# Substitutions in a minibinder against guanylate kinase

The target was guanylate kinase.

Target sequence: MSKVIVLSGPSGTGKSTLLKKLFAEFPNSFGFSVSSTTRQPRAGEVNGVDYNFATVDDFKKMIDENKFIEWAQFSGNYYGTTVDSVKQVMNSGKTCILDIDMQGVKSVKEKPELAARFLFIAPPSVEDLRKRLEGRGTESQESLDKRLNAAIAELEYAETGAHDHTIVNDDLDKAYKELKEFIFEK

Starting binder sequence: RRRRRRERRERNQNLLQFLKWFLYNALREFAKLLRGGGGGIDPEAFFDDVVSEARRLFRDLFRDADDDDLADVNARFDRMLQNFRDDLRDMVQ

Structure prediction before any mutation:
């Protein structure tokens, strides 16, 4: 069984529901990396559990040392996922699940020591995805269009053969069976 | 058996970790929307959508949780949601 599974796919394709089913059925087989941030801990947050809290200087040093799978900066705070946090899950005897976008997939591919397997969750069609996103809430048409365009870019990337397998999530039970077959194949 | 109680508590901790991870991924999604020229992005509306899904996941995952653990699990989940809300608000400043 692979120690790292990279799960990708547009928002609205049911990834969280599939993962909920997986984690409920196999509660001790999978784990999730603890993310790093430079923001101050909020009340009740525990270092190493909620986040790995770092200074800006240390975070930037880790960036320069290529220690992140992915990172981003927003409103003066940095957030990211380190290779070490993924390895900590692997070393605990669990399979690490990563939910990352196209840029993160490219980054993980540059780190062959993770020996990751890549799974993409696709909607049945772009029209179906649009309907799912429109039904969620009160977003402006401008926001919806931006999300849809980002999703189309992810679908185009998946068509290049970047992933080891693609599941079209039309029927949840069928998609979940395919997910398990992919994860437990070896 | 009595060992079942320990196994349930370990399961509950792992499920809470899943929910933390779910909220972190939502935070990243919000940040990407802001980078894309965040017109029409309301952090409170985004929060409400994510919380609705997170609460559904929580109810499904902890449907059969032991009463002895439920108060702690609820408190930790509520704190996660409040911190998520604060993170979204900070990002729009």
């Amino acid at each position: 069984m692979s120690k790292v599974i990279v799960l990708s796919g547009p928002s609205g394709t049911g990834k969280s529901t599939l993962l909920k089913k997986l984690f409920a059925e196999f509660p001790n087989s999978f784990g999730f990396s603890v993310s790093s941030t430079t923001r101050q801990p909020r009340a009740g947050e525990v270092n190493g559990v909620d986040y790995n809290f770092a200074t800006v200087d240390d975070f930037k040093k880790m960036i320069d040392e290529n220690k992140f799978i992915e990172w981003a900066q927003f409103s003066g705070n940095y957030y990211g996922t380190t290779v070490d946090s993924v390895k900590q899950v692997m070393n605990s005897g669990k399979t690490c699940i990563l939910d990352i976008d196209m840029q993160g997939v490219k980054s993980v591919k540059e780190k062959p020591e993770l020996a990751a397997r890549f799974l993409f969750i696709a909607p049945p069609s772009v029209e179906d995805l649009r309907k799912r996103l429109e039904g969620r809430g009160t977003e402006s048409q401008e926001s919806l269009d931006k999300r849809l365009n980002a999703a189309i870019a992810e679908l185009e990337y998946a068509e290049t053969g970047a992933h080891d397998h693609t599941i079209v999530n039309d029927d949840l039970d069928k998609a979940y069976k395919e997910l398990k077959e992919f994860i437990f194949e070896k | 058996r009595r060992r079942r109680r320990r196994e349930r508590r370990e399961r509950n901790q792992n499920l809470l970790q899943f929910l933390k991870w779910f909220l972190y991924n939502a935070l990243r999604e919000f940040a990407k929307l802001l980078r894309g020229g965040g017109g029409g992005i309301d952090p409170e509306a985004f929060f409400d959508d994510v919380v609705s899904e997170a609460r559904r996941l929580f109810r499904d995952l902890f449907r059969d949780a032991d009463d002895d653990d439920l108060a702690d699990v609820n408190a930790r989940f509520d704190r996660m949601l409040q911190n998520f809300r604060d993170d979204l608000r900070d990002m729009v400043q």

All structures and binding outcomes here were computed, and none was tested by experiment.

## The first helix and its partners

Candidate 1 made Tyr24→Arg + Met91→Leu in the starting binder. Tyr24, in the first helix, had rested against target Ser35, Tyr51 and Tyr79 and hydrogen-bonded to Glu70. Met91, in the third helix, had touched target Phe74. The candidate was predicted to bind more tightly, and both substitutions were carried forward. Arg24 hydrogen-bonded to target Tyr51 and the Asp50 backbone, while Leu91 stayed against Phe74. Arginine's long, positive side chain probably suited this acidic loop, although neither substitution was tried alone.

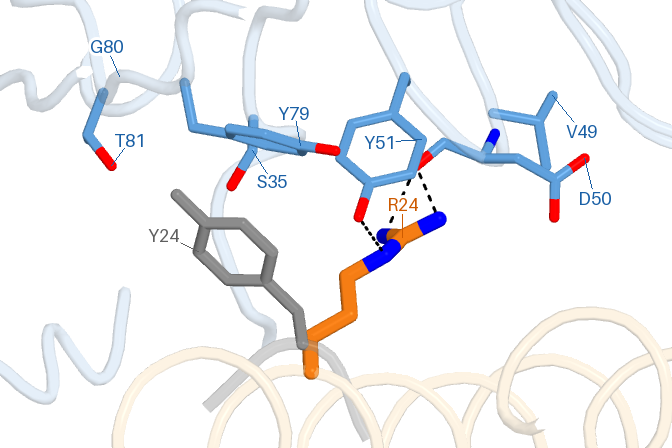
Tyr24→Arg, with the old side chain in gray, the new one in orange, and target residues including Asp50, Tyr51 and Tyr79 in blue. These views use one predicted model apiece and draw its polar contacts as dashes; only those that persist from model to model count as bonds in the text.

Candidate 2 introduced Asn14→Ser + Phe18→Tyr + Asp86→Ala. In the first helix, Asn14 had hydrogen-bonded to target Pro27, Asn28 and Lys94, and Phe18 had lain against target Leu19, Lys20, Phe23 and Phe32. Asp86, in the third helix, had touched target Arg42. Predicted to bind more tightly, this became the best design so far. Ser14 bonded to the target Phe23 backbone, and Ala86 still met Arg42. Tyr18 kept most of the ring's packing and added hydrogen bonds to target Ser16. Its hydroxyl may have helped by finding a polar partner beside a hydrophobic patch, but the gain belonged to the combination.

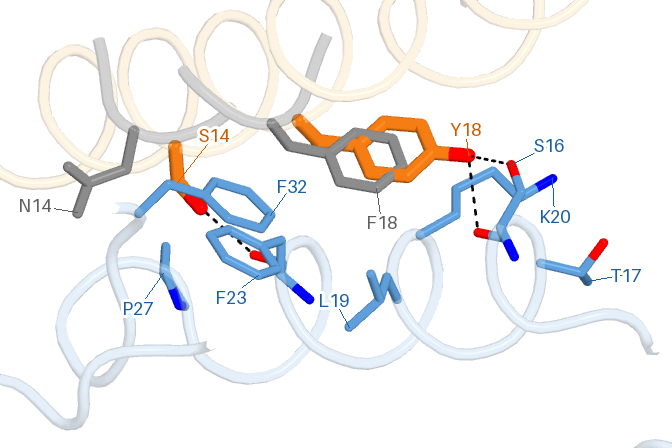
Phe18→Tyr and Asn14→Ser beside target Ser16, Leu19, Lys20, Phe23 and Pro27.

## The second helix, the glycine loop and nearby contacts

Candidate 3 placed Pro43→Leu + Ala45→Lys at the start of the second helix. Pro43 had made no lasting target contact, and Ala45 had grazed target Thr138. Predicted binding was about the same, so neither was kept. Leu43 found no steady partner, and Lys45 leaned on Thr138, apparently too peripheral a contact to matter.

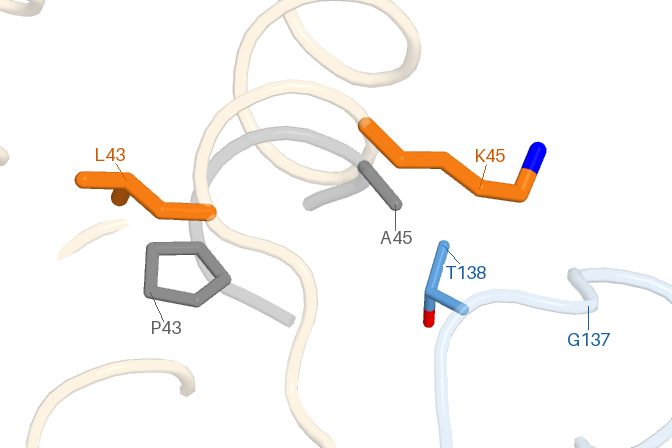
Ala45→Lys and Pro43→Leu, shown with target Gly137 and Thr138.

Candidate 4 combined Tyr18→Leu + Gly40→Ser + Leu91→Glu. Tyr18 had bonded to target Ser16, Gly40 in the binder's loop had brushed target Glu139, Ser140 and Ser143, and Leu91 had rested on target Phe74. This design was predicted to bind more weakly and was set aside. Leu18 filled the hydrophobic patch without bonding to Ser16, and Ser40 had no steady contact. Glu91 bonded to target Ser75 but put a charge against Phe74. Either that charge or the missing tyrosine could have contributed.

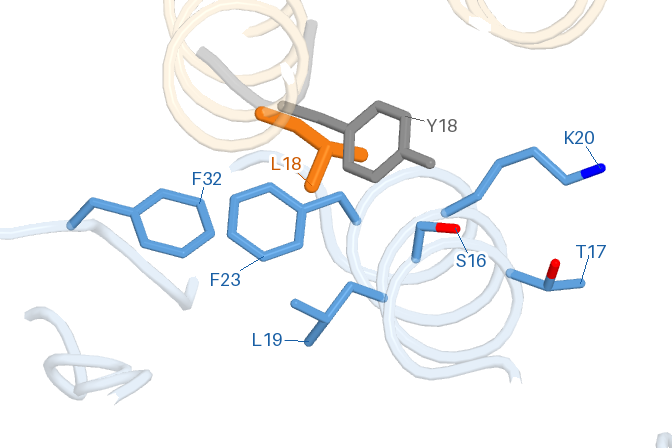
Tyr18→Leu among target Ser16, Leu19, Lys20, Phe23 and Phe32.

Candidate 5 carried Lys32→Glu + Leu33→Met + Asp49→Leu. In the first helix, Lys32 had formed a salt bridge with target Asp101, and Leu33 had touched target Arg147. Asp49, in the second, had hydrogen-bonded to target Thr138. The prediction was essentially unchanged, and the candidate was not retained. The bridge and bond disappeared, as did the bond from binder Tyr18 to the target Ser16 side chain. Met33 reached target Glu139 as well as Arg147, so the losses were perhaps either minor or offset.

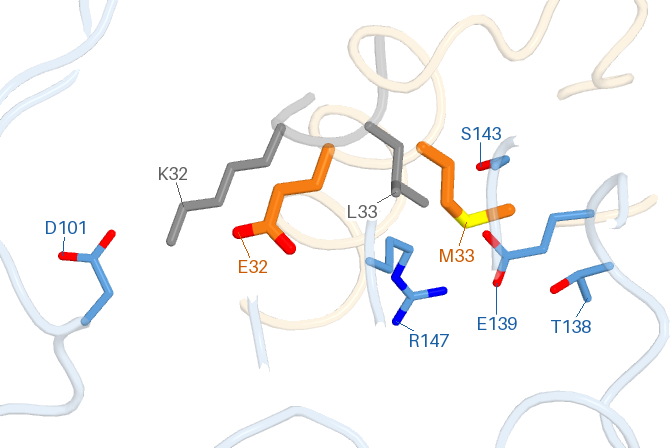
Leu33→Met and Lys32→Glu with target Asp101, Glu139 and Arg147.

Candidate 6 made Ser14→Val + Asn25→Gln + Leu91→Val. Ser14 had bonded to the target Phe23 backbone, Asn25 in the first helix had skimmed target Asp99, and Leu91 had contacted target Phe74. It was predicted to bind much more weakly and was dropped. Gln25 gained a bond to the Asp99 backbone, but Val14 lacked serine's hydroxyl and Val91 scarcely reached Phe74. Valine's short reach and poor fit in helices may both have mattered.

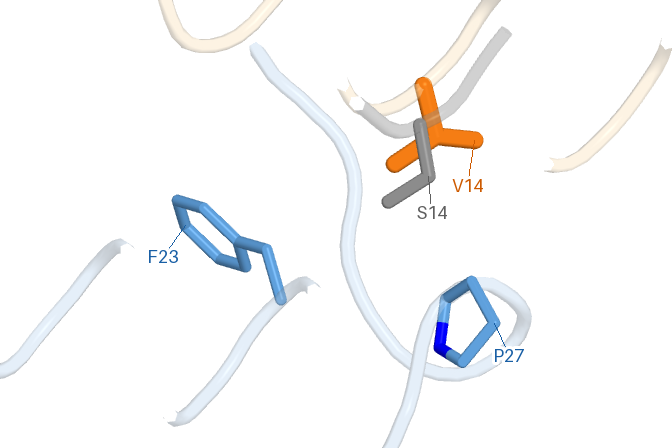
Ser14→Val next to target Phe23 and Pro27.

Candidate 7 introduced Glu29→His + Gly37→Gln + Gly39→Lys. Glu29, in the first helix, had lightly touched target Ser11 and Arg147, and both loop glycines had grazed target Lys146. The design was predicted to bind far more weakly and was discarded. Gln37 bonded to target Ser143, while His29 and Lys39 had no stable partners. Direct contacts explained little, though the loop may have needed glycine's backbone freedom.

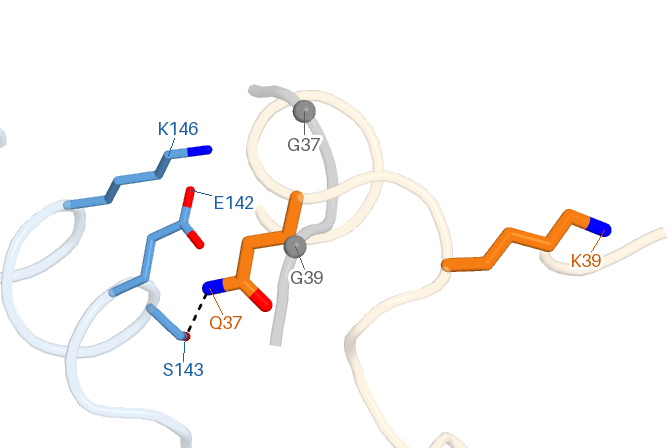
Gly37→Gln and Gly39→Lys with target Glu142, Ser143 and Lys146.

Candidate 8 combined Gly36→Asp + Ala45→Phe + Asp49→Leu. Gly36, ending the first helix, had bonded through its backbone to target Lys146, while Ala45 had grazed target Thr138 and Asp49 had bonded to it. Predicted to bind much more weakly, this candidate was not kept. Asp36 preserved the backbone bond, Phe45 lay against Thr138, and Leu49 hardly reached it. Since candidate 5 had tolerated Leu49, the lost glycine or the bulky phenylalanine seemed likelier causes.

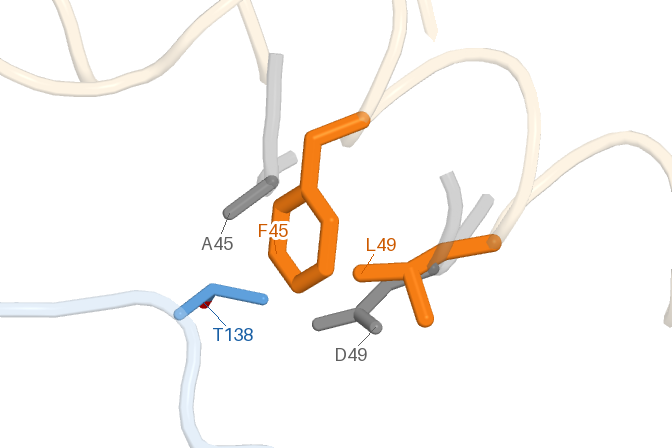
Asp49→Leu and Ala45→Phe around target Thr138.

## Around target Tyr51, Phe74 and Arg42

Candidate 9 made Glu10→Ala + Arg24→Tyr in the first helix. Glu10 had touched target Asn28, and Arg24 had bonded to target Asp50 and Tyr51. The pair was predicted to bind more weakly and was set aside. Ala10 only brushed Asn28, and Tyr24 rested on target Ser35 and Tyr51 without arginine's hydrogen bonds. Together with candidate 1, this suggested a preference for arginine here.

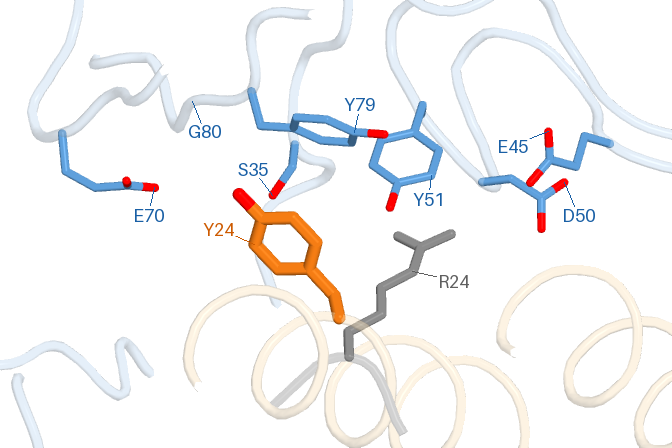
Arg24→Tyr among target Ser35, Asp50, Tyr51 and Tyr79.

Candidate 10 carried Glu29→Asp + Asp90→Glu + Leu91→Tyr. Glu29 had skimmed target Ser11 and Arg147, Asp90 in the third helix had formed a salt bridge with target Arg42, and Leu91 had met target Phe74. It was predicted to bind about as tightly, leaving the best design so far unchanged. Both acids preserved their contacts, and Tyr91 touched target Tyr79 as well as Phe74. Conserving the charges and a large side chain at 91 was apparently sufficient.

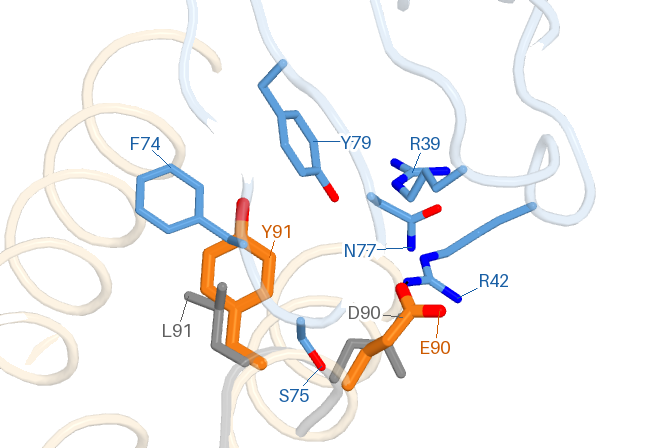
Asp90→Glu and Leu91→Tyr with target Arg42, Phe74, Ser75 and Tyr79.

Candidate 11 introduced Arg24→Lys + Lys32→Arg + Asn83→Gln. Arg24 had bonded to target Asp50 and Tyr51, Lys32 had paired with target Asp101, and Asn83 in the third helix had rested on target Arg42. This combination was predicted to bind far more weakly and was dropped. Arg32 kept the salt bridge, but Lys24 lost the Tyr51 hydrogen bond and Gln83 made only glancing contacts. Positive charge alone may not have replaced arginine's branched hydrogen-bonding group at 24.

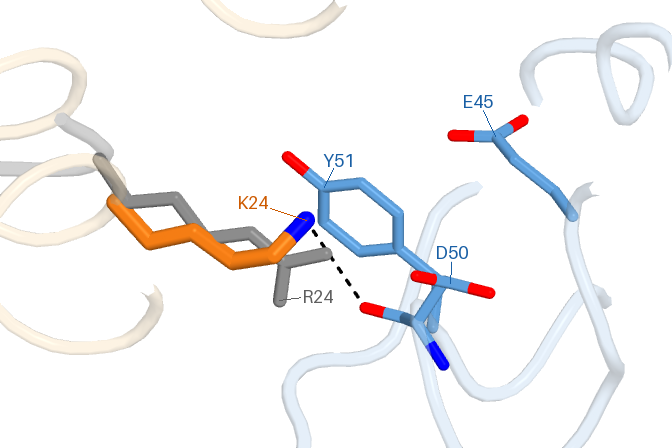
Arg24→Lys beside target Glu45, Asp50 and Tyr51.

Candidate 12 combined Ser14→Val + Arg24→Lys + Leu91→Gln. The old residues had engaged the target's Phe23 backbone, its Asp50 and Tyr51, and its Phe74, respectively. The design was predicted to bind much more weakly and was discarded. Val14 lost the backbone bond, Lys24 again made no hydrogen bond to Tyr51, and polar Gln91 sat against Phe74. Val14 and Lys24 had each accompanied an earlier large decline, which cast suspicion on both without separating them.

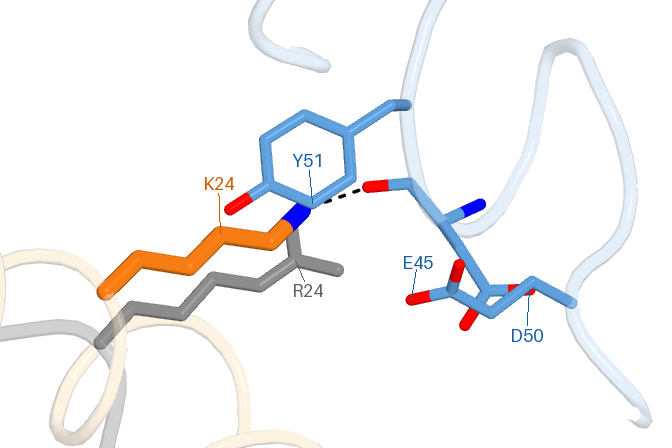
Arg24→Lys in candidate 12, with target Glu45, Asp50 and Tyr51.

Candidate 13 made Ala31→Ile + Ala86→Leu. Ala31, in the first helix, had nestled against target Phe74, and Ala86 against target Arg42. The candidate was predicted to bind more weakly, so both alanines stayed. Ile31 touched target Tyr79 instead of Phe74, while Leu86 remained on Arg42. Contacts of binder Ser14, Leu15 and Tyr18 also changed, suggesting that the added bulk shifted the helix.

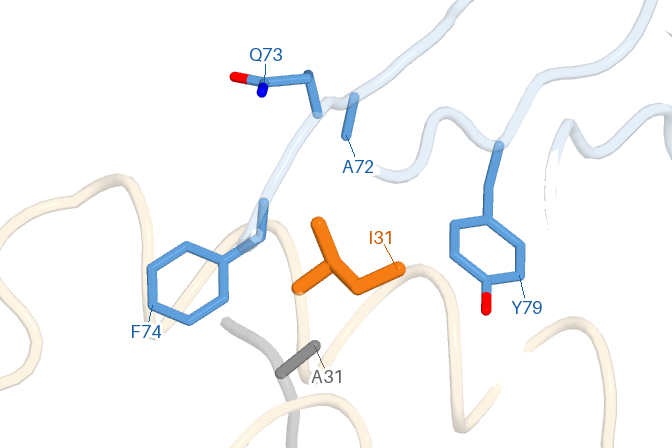
Ala31→Ile near target Ala72, Gln73, Phe74 and Tyr79.

Candidate 14 carried Lys32→Phe + Leu91→Met. Lys32 had paired with target Asp101, and Leu91 had lain on target Phe74. Predicted binding held about level, and neither substitution was adopted. The binder's new Phe32 traded the salt bridge for contact with target Lys146 and Ala150, while Met91 stayed on Phe74. As in candidate 5, the bridge appeared replaceable.

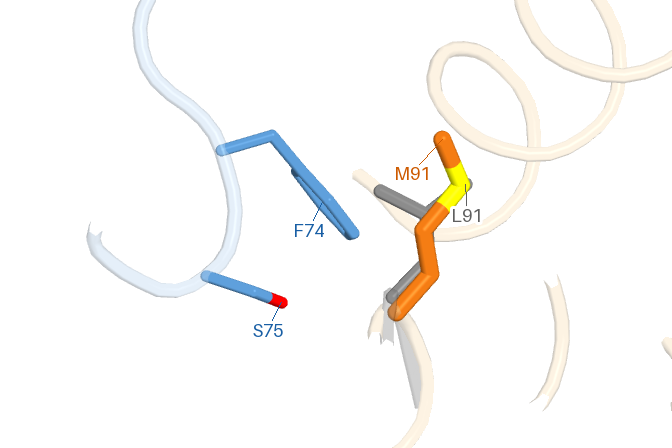
Leu91→Met beside target Phe74 and Ser75.

Candidate 15 introduced Ile41→Val + Arg79→Leu + Asp87→Leu. Ile41, in the loop, had grazed target Glu139 and Ser143. In the third helix, Arg79 had brushed target Ala43 and Gly44, and Asp87 had formed salt bridges with target Arg39 and Arg42. It was predicted to bind far more weakly and was not kept. Val41 and Leu79 remained marginal, while Leu87 touched Arg39 with no charge to offer. Losing the salt bridges was the likeliest cause, though it was not isolated.

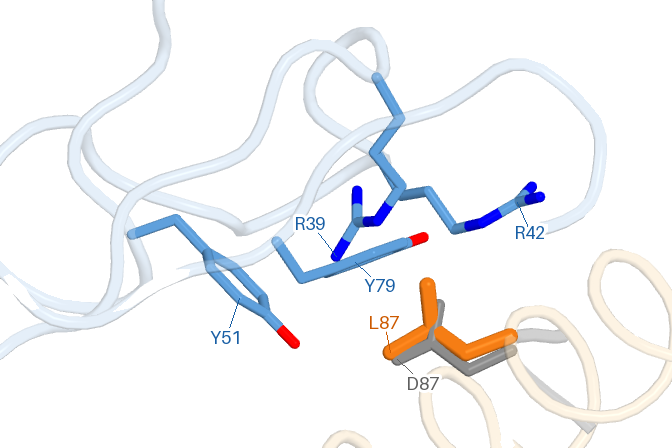
Asp87→Leu with target Arg39, Arg42, Tyr51 and Tyr79.

## The whole interface

The best design overall was candidate 2, carrying Asn14→Ser + Phe18→Tyr + Tyr24→Arg + Asp86→Ala + Met91→Leu. It was predicted to bind more tightly than the starting binder, with a confidently modeled interface.

Final binder sequence: RRRRRRERRERNQSLLQYLKWFLRNALREFAKLLRGGGGGIDPEAFFDDVVSEARRLFRDLFRDADDDDLADVNARFDRMLQNFRADLRDLVQ

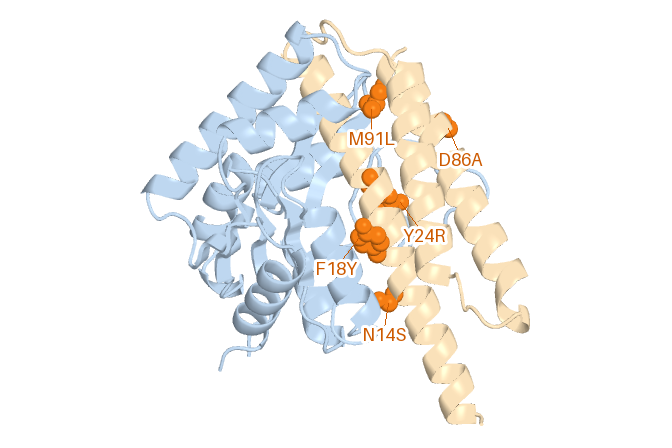
The final complex, with the target in pale blue, the binder in pale orange, and side chains that differ from the start as orange spheres.

Because substitutions always came in groups, the preferences at single positions remained inferences. In the binder's first helix, the predictions favored a small hydrogen-bond donor at 14, tyrosine at 18 between target Ser16 and Phe23, and arginine at 24 for target Asp50 and Tyr51. Binder Trp21 and Arg28 both engaged target Asp99 but were never varied. In the third helix, the predictions favored acids at 87 and 90 facing the target's arginines, and leucine, methionine or tyrosine at 91 against target Phe74.

Binder position 32 was permissive. Elsewhere, the predictions favored keeping the alanines at 31 and 86 and the glycines around the loop, and avoiding valine at 14, lysine or tyrosine at 24, a hydrophobic residue at 87, and valine, glutamate or glutamine at 91.